Researcher: The target is an HxlR-like helix-turn-helix family protein.

Target sequence: MSAVDCPVRDVLDRIGDKWSTLILGTLAAGPHRFSAVQRTVPDISKRMLTQTFRDLERDGLVARTVFPTKPPSVEYRLTPLGQTILEPLDVLVRWADRSQADIEAARQAFDTAS

Starting binder: SGSPGLARNVAEQFSNLERMLEEARERLRGRPEAARELERLLEELRRLRREFERDHGGSMSESEFLKITVPIWKIYKRMQEVEAQ

In silico complex, binder last:
């Protein structure tokens, strides 16, 4: 069954994945070759990058293009759908940043009271 | 904590987009209003880059990285729209 009961859950699972969000951000200003993404996303392995690109392609957020060069060159880019996730992600990140101190204070109060 | 790798990533995105804007402006010199819009985008990108360099001196957190990518993407998208007109 391809339809999910909670589409927002599916999206939250994707943007909660560290590698996916860093790759989406890396592609923000245009296509990149595999090796360029690997070089610029800290600590990502080839295996993890391969899997994450595959997951993002499966979700329709990233597309790859093969150019007829010698040897063939491959680039990854955001699809139109993939571009649309950047603004919601930015809103969430900014909320998290400005809320961090309050969240930590609440955690400390809870942990102290229990 | 900050990462030098993420700061380098963003610096490369700025350099690549600046080059793309300069090339697009040259391709569009026969269309003066389009060329002027690309010039405005270049100025906006350079202003954003100066703010980035002031604020993130050699490292950048994941939050900071994600927050800068939207303004960069908006400039890139506008460049593509201008060129497609």
């Amino acid at each position: 069954m391809s339809a999910v009961d909670c589409p927002v859950r599916d999206v939250l699972d994707r943007i909660g994945d560290k590698w996916s969000t860093l790759i989406l951000g890396t592609l923000a200003a245009g296509p990149h070759r595999f090796s360029a993404v690997q070089r610029t996303v800290p600590d990502i392995s080839k295996r993890m990058l391969t899997q994450t690109f595959r997951d993002l392609e499966r979700d329709g957020l990233v597309a790859r293009t093969v150019f007829p060069t010698k040897p063939p060159s491959v680039e990854y880019r955001l699809t139109p759908l993939g571009q649309t996730i950047l603004e919601p992600l930015d809103v969430l990140v900014r909320w998290a940043d400005r809320s961090q101190a309050d969240i930590e204070a609440a955690r400390q109060a809870f942990d102290t009271a229990s | 904590s900050g990462s030098p790798g993420l700061a380098r990533n963003v610096a490369e995105q700025f350099s690549n987009l600046e080059r793309m804007l300069e090339e697009a402006r040259e391709r569009l010199r026969g269309r003066p209003e389009a060329a002027r819009e690309l010039e405005r985008l270049l100025e906006e990108l350079r202003r954003l880059r100066r703010e980035f360099e002031r604020d993130h001196g050699g490292s950048m957190s994941e939050s900071e990285f994600l927050k800068i990518t939207v303004p960069i993407w908006k400039i890139y998208k506008r460049m593509q729209e201008v060129e497609a007109q």

Modeller: Every structure and binding outcome here is predicted, and none is measured.

Researcher: Should I expect threonine in place of the binder's Leu6 to boost binding?

Modeller: No, expect a decline. In helix 1, leucine rests against target Pro42. Threonine touches target Thr40 instead, with a hydrogen bond between their backbones. New bonds appear elsewhere too, but apparently don't offset the lost contacts. The starting binder remains the template, the best design so far.

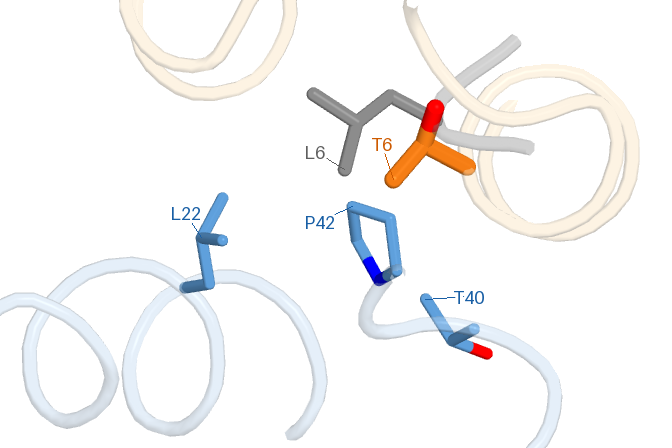
Threonine (orange) in place of Leu6 (gray), with target Leu22, Thr40 and Pro42 (blue). Here and below, any dashes link polar atoms that lie close in one sampled model; the text goes by what most predictions agree on, which may be fewer bonds.

Researcher: Is isoleucine in place of Asn9, with lysine in place of Gln13, expected to increase affinity?

Modeller: No; a decrease is expected. Both sit in helix 1. Lysine adds bonds to the target backbone, but isoleucine cannot make asparagine's hydrogen bonds to target Thr26 and Thr40, which may matter more.

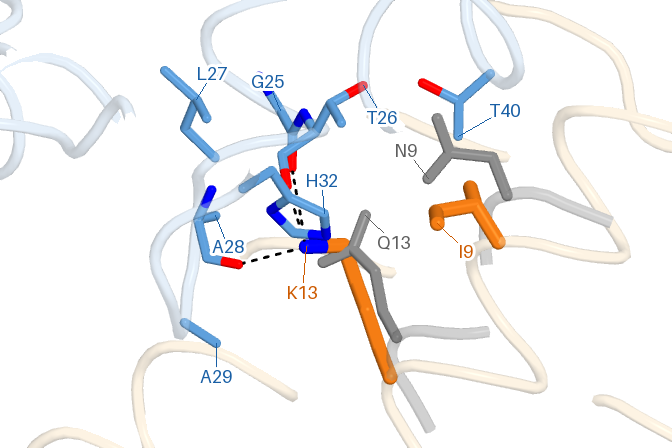
Isoleucine and lysine in place of Asn9 and Gln13, with target Gly25, Thr26, Ala28 and Thr40.

Researcher: Give a verdict on tyrosine in place of Leu6 and leucine in place of Phe65: tighter, looser, or the same predicted binding?

Modeller: Looser. Tyrosine keeps target Pro42 and adds Leu22. In helix 3, however, Phe65 covers target Leu22 and Gly25, whereas the smaller leucine only grazes Leu22. Binder Glu62 also loses its salt bridge to target Lys18.

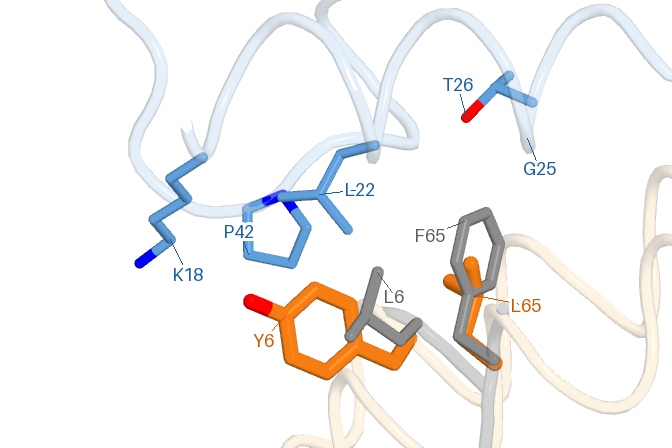
Tyrosine and leucine in place of Leu6 and Phe65, with target Leu22, Gly25 and Pro42.

Researcher: Should I expect a boost from threonine in place of Asn9 and arginine in place of Lys67?

Modeller: No, expect a decline. Threonine bonds to target Thr40's side chain but misses its backbone and Thr26. Arginine, in helix 3, keeps the salt bridge to target Asp97 but leaves Val93 and Arg94. Either substitution could be responsible.

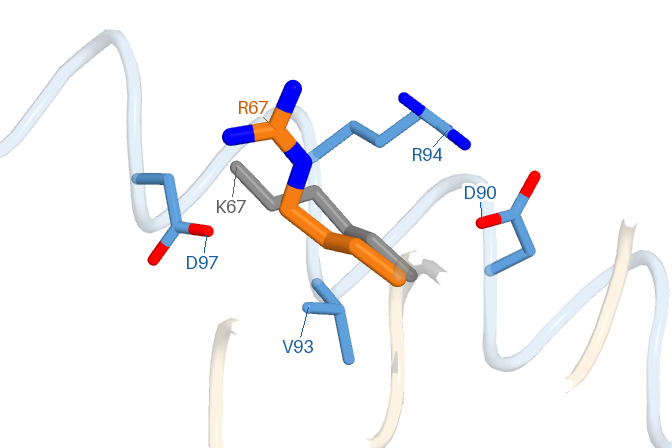
Arginine in place of Lys67, with target Val93, Arg94 and Asp97.

Researcher: Are phenylalanine in place of Asn9 and tyrosine in place of Gln13 expected to increase affinity?

Modeller: No; little change is expected. Phenylalanine trades hydrogen bonds for packing across target Thr26, Ala29, His32 and Thr40. Tyrosine bonds to the target backbone at Ala28 rather than Gly25, and binder Tyr76 loses its packing. Gains and losses may cancel.

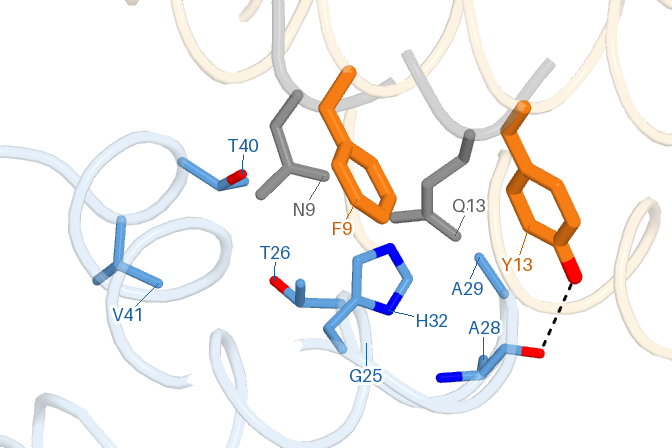
Phenylalanine and tyrosine in place of Asn9 and Gln13, with target Thr26, Ala29, His32 and Thr40.

Researcher: Your verdict on isoleucine in place of Val70 and glutamine in place of Lys77?

Modeller: Predicted binding is far looser. In helix 3, isoleucine keeps target Asp90 but exchanges Leu86 for Leu89, while glutamine loses lysine's faint contact with target Gln83. These modest shifts don't explain so large a drop.

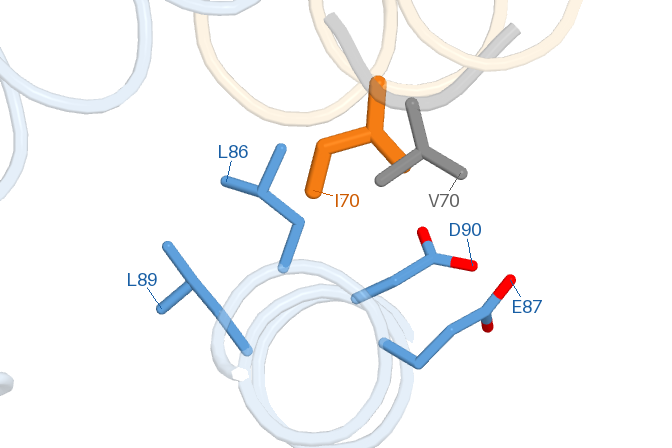
Isoleucine in place of Val70, with target Leu86, Leu89 and Asp90.

Researcher: Should I expect methionine in place of Gln13 and lysine in place of Leu66 to boost binding?

Modeller: No, expect a decline. Methionine touches target Ala29 but gives up glutamine's bond to the Gly25 backbone. Lysine, in helix 3, hydrogen-bonds to target Thr21 where leucine packs, and brings a charge beside nonpolar Val93. Either could be costly.

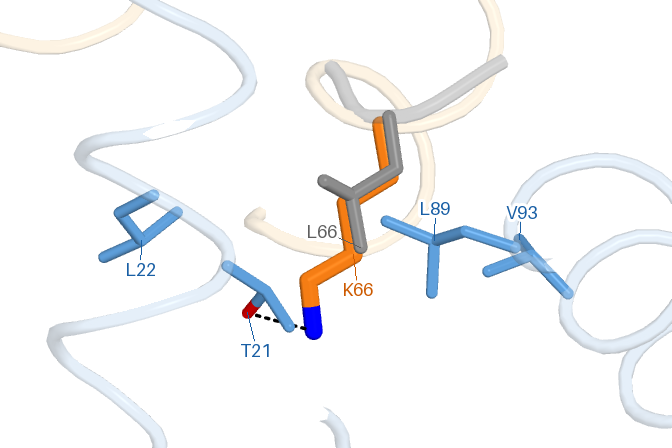
Lysine in place of Leu66, with target Thr21 and Val93.

Researcher: Is serine in place of Leu66 expected to increase affinity?

Modeller: No; it is expected to stay about the same. Serine retains the contact with target Val93 and drops Thr21, suggesting that leucine's bulk is dispensable. The template is unchanged.

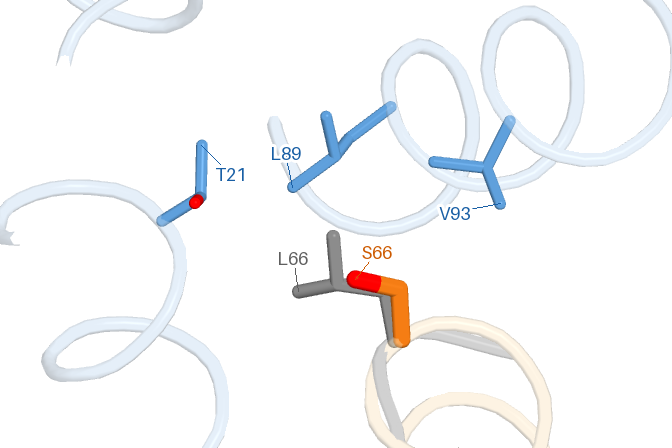
Serine in place of Leu66, with target Thr21, Leu89 and Val93.

Researcher: Aspartate in place of Leu6 and serine in place of Glu12: tighter, looser, or the same?

Modeller: Far looser, by prediction. Aspartate loses target Pro42 and finds no lasting partner. Serine, uncharged and short, cannot replace Glu12's salt bridge to target Arg39. Helix 1 thus gives up two likely anchors together.

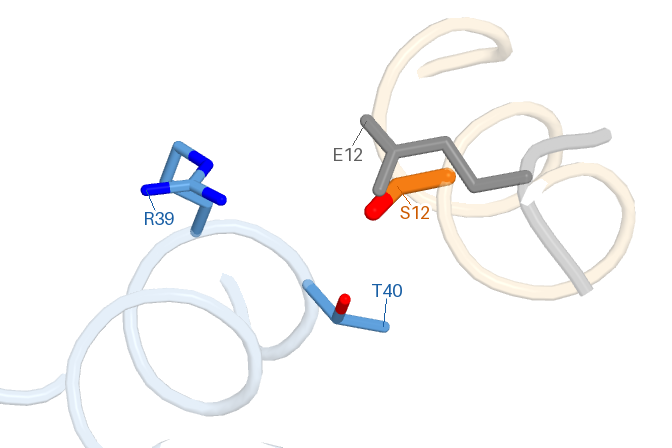
Serine in place of Glu12, with target Arg39 and Thr40.

Researcher: Should I expect leucine in place of Gln13 to boost binding?

Modeller: No, expect a decline. Glutamine bonds to target Gly25's backbone and lies against Thr26, while leucine only skims that surface. As the sole substitution, it suggests that glutamine's reach and polar tip are useful.

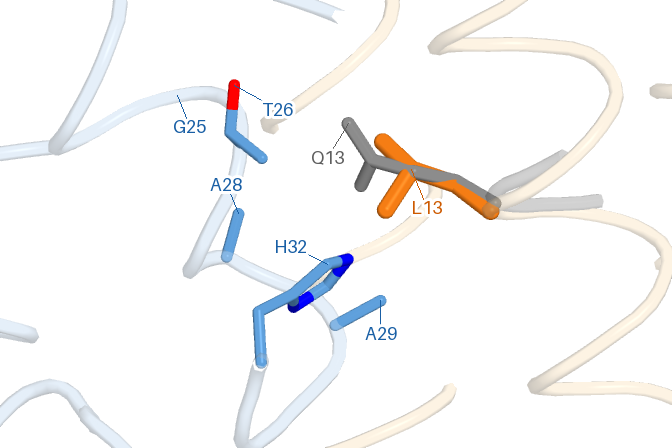
Leucine in place of Gln13, with target Gly25, Thr26, Ala29 and His32.

Researcher: Is arginine in place of both Lys67 and Lys77 expected to increase affinity?

Modeller: Yes, an increase is expected, and this candidate becomes the template. Arg67 preserves lysine's salt bridge to target Asp97 and, this time, its packing against Val93 and Arg94. Arg77 has no stable partner, where lysine brushes target Gln83. The contacts leave the gain unexplained.

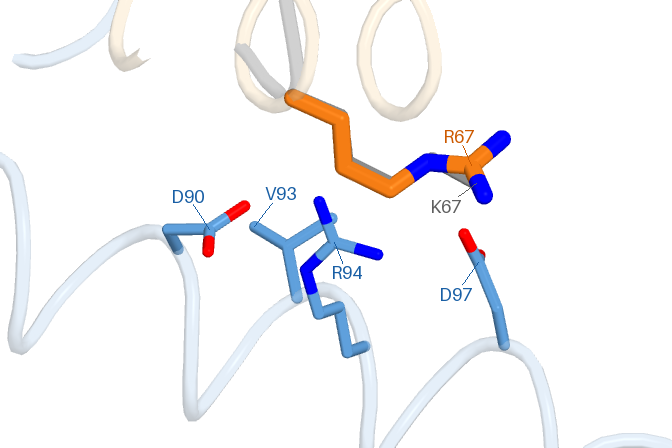
Arginine in place of Lys67, with target Val93, Arg94 and Asp97.

Researcher: Give a verdict on tryptophan in place of Met20 and arginine in place of Lys74.

Modeller: Looser binding is predicted. From helix 1, tryptophan covers target Ala29 and Gly30, where methionine hardly reaches Ala29. In helix 3, arginine keeps the salt bridge to target Glu87 but not lysine's packing. Neither substitution can be singled out.

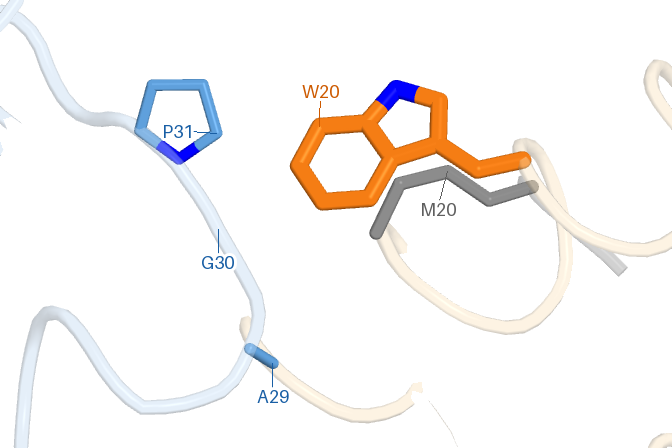
Tryptophan in place of Met20, with target Ala29, Gly30 and Pro31.

Researcher: Should I expect a boost from tryptophan in place of Asn9 and phenylalanine in place of Leu66?

Modeller: No, expect a steep decline. Both rings touch more of the target, tryptophan adding Ala29 and His32, and phenylalanine leaving Thr21 for Gly25, Leu86, Leu89 and Asp90. Yet binder Glu12 loses its salt bridge and Gln13 its hydrogen bond, so the bulk may displace helix 1.

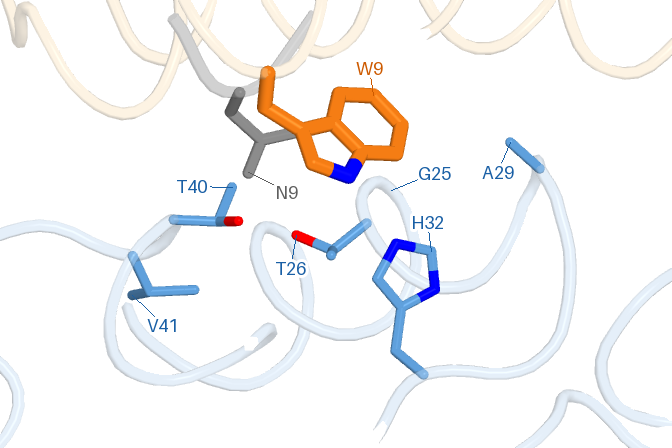
Tryptophan in place of Asn9, with target Thr26, Ala29, His32 and Thr40.

Researcher: Are tyrosine in place of Asn9 and glutamate in place of Trp73 expected to increase affinity?

Modeller: No; a large decrease is expected. Tyrosine gains a bond to target His32, but binder Glu12 and Gln13 again lose their polar links. In helix 3, glutamate loses tryptophan's bond to target Gln83 and its contact with Glu87, whose like charge may repel it.

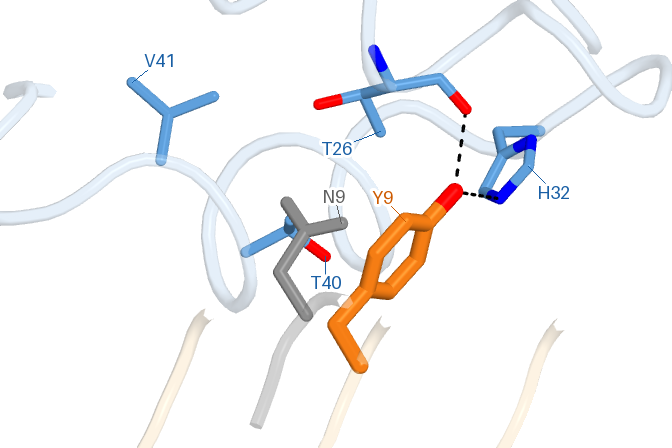
Tyrosine in place of Asn9, with target Thr26, His32 and Thr40.

Researcher: Serine in place of Gly5 and proline in place of Arg77: tighter, looser, or the same?

Modeller: Much looser in the prediction. Serine firms up glycine's slight contact with target Thr40 and Pro42, and proline newly meets target Gln83. But binder Asn9 and Ser63 lose bonds to target Thr40's backbone and Asp97, respectively. Proline, lacking an amide hydrogen, may also distort helix 3.

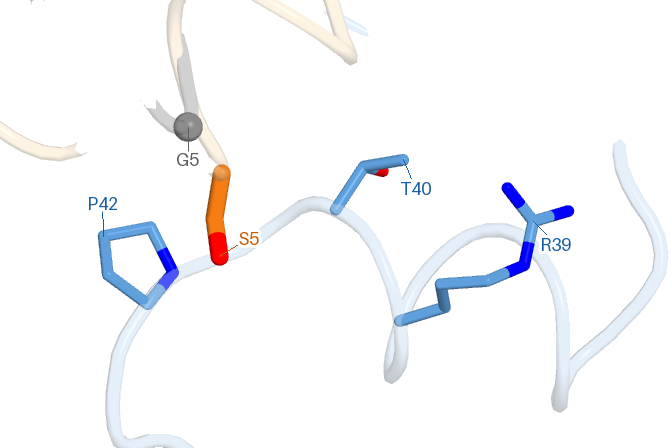
Serine in place of Gly5, with target Arg39, Thr40 and Pro42.

Researcher: Should I expect asparagine in place of Trp73 to boost binding?

Modeller: Yes, a boost is likely, and it enters the template. Asparagine gives up target Gln83 and Glu87, keeps Ala28 and Leu86, and adds a bond to Ala28's backbone. Binder Thr69, Ile72 and Arg77 gain contacts, suggesting that the smaller side chain lets helix 3 settle closer.

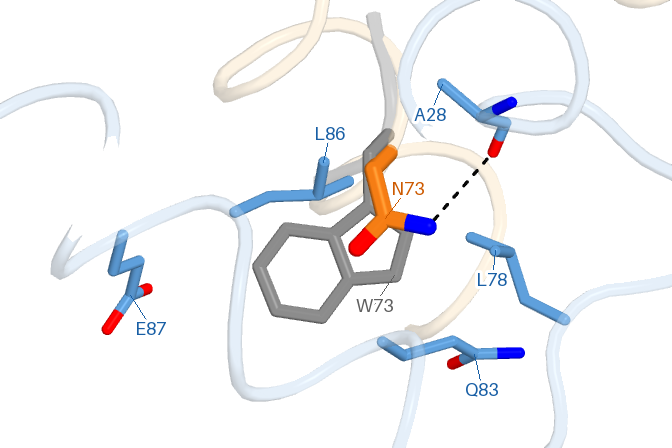
Asparagine in place of Trp73, with target Ala28, Gln83, Leu86 and Glu87.

Researcher: Are alanine in place of Leu6 and glutamate in place of Asn9 expected to increase affinity?

Modeller: No; a large decrease is expected. Alanine falls short of target Pro42. Glutamate bonds to target His32 and Thr40 but loses asparagine's bonds to Thr26 and the Thr40 backbone. Binder Glu12's salt bridge disappears too.

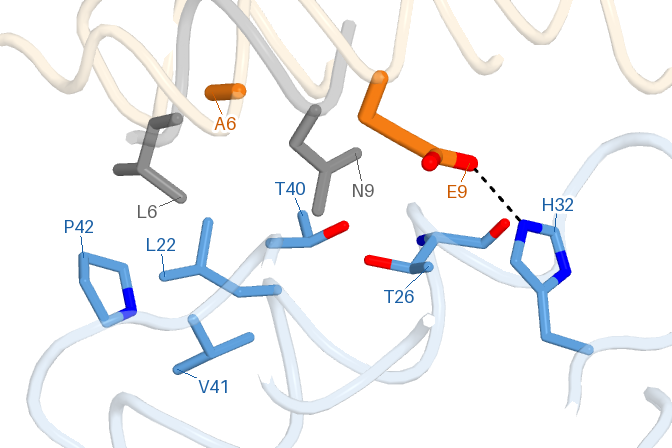
Alanine and glutamate in place of Leu6 and Asn9, with target Thr26, His32, Thr40 and Pro42.

Researcher: Your verdict on alanine in place of Met20 and tryptophan in place of Ile72?

Modeller: Predicted binding is looser. Alanine loses a marginal contact with target Ala29, and tryptophan in helix 3 touches only Ala29, as isoleucine does. Binder Gln13 turns from target Gly25 and Thr26 to His32, possibly a poorer arrangement.

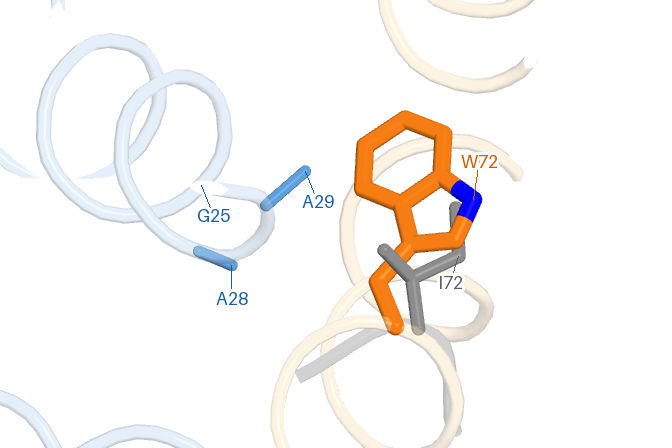
Tryptophan in place of Ile72, with target Gly25, Ala28 and Ala29.

Researcher: Should I expect valine in place of Thr69 and tyrosine in place of Val70 to boost binding?

Modeller: Yes, a boost is likely, and both join the template. Val69 keeps target Gly25 but drops Ala28. Tyr70 meets target Leu86, Glu87 and Asp90, as Val70 does, while binder Lys74 loses its salt bridge. The pair may bury more nonpolar surface, though the contacts don't establish that.

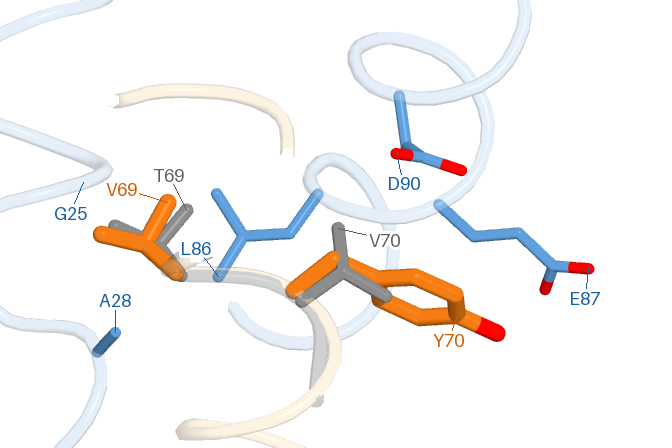
Valine and tyrosine in place of Thr69 and Val70, with target Gly25, Leu86, Glu87 and Asp90.

Researcher: Which candidate is best overall?

Modeller: That one, carrying Arg67, Val69, Tyr70, Asn73 and Arg77. It is predicted to bind far better than the starting binder.

Final sequence: SGSPGLARNVAEQFSNLERMLEEARERLRGRPEAARELERLLEELRRLRREFERDHGGSMSESEFLRIVYPINKIYRRMQEVEAQ

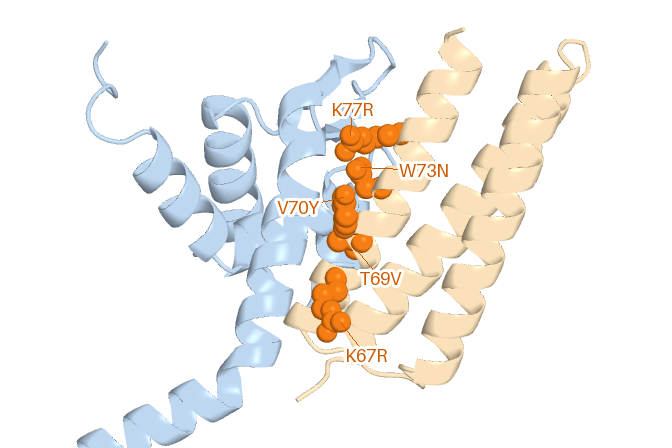
The final complex, with the target pale blue, the binder pale orange and the side chains that differ from the start as orange spheres.

Researcher: What does this target want from a binder?

Modeller: On helix 1, the predictions favor nonpolar Leu6 against target Pro42, acidic Glu12 opposite target Arg39, and amides at 9 and 13 bonding to target Gly25, Thr26 and Thr40. An aromatic pair at 9 and 13 only breaks even.

On helix 3, they favor Phe65's ring over target Leu22 and Gly25, the Val69 and Tyr70 pair, and compact, polar Asn73 at target Ala28's backbone. Binder Glu62 and Arg67 form salt bridges to target Lys18 and Asp97, though Arg67's benefit is seen only alongside Arg77. Position 66 accepts leucine or serine.

They argue against shrinking Leu6, putting leucine at 13 and, less certainly, putting proline in helix 3. They also discourage adding bulk at the expense of existing polar links: every candidate that loses the bridge to target Arg39 fares far worse.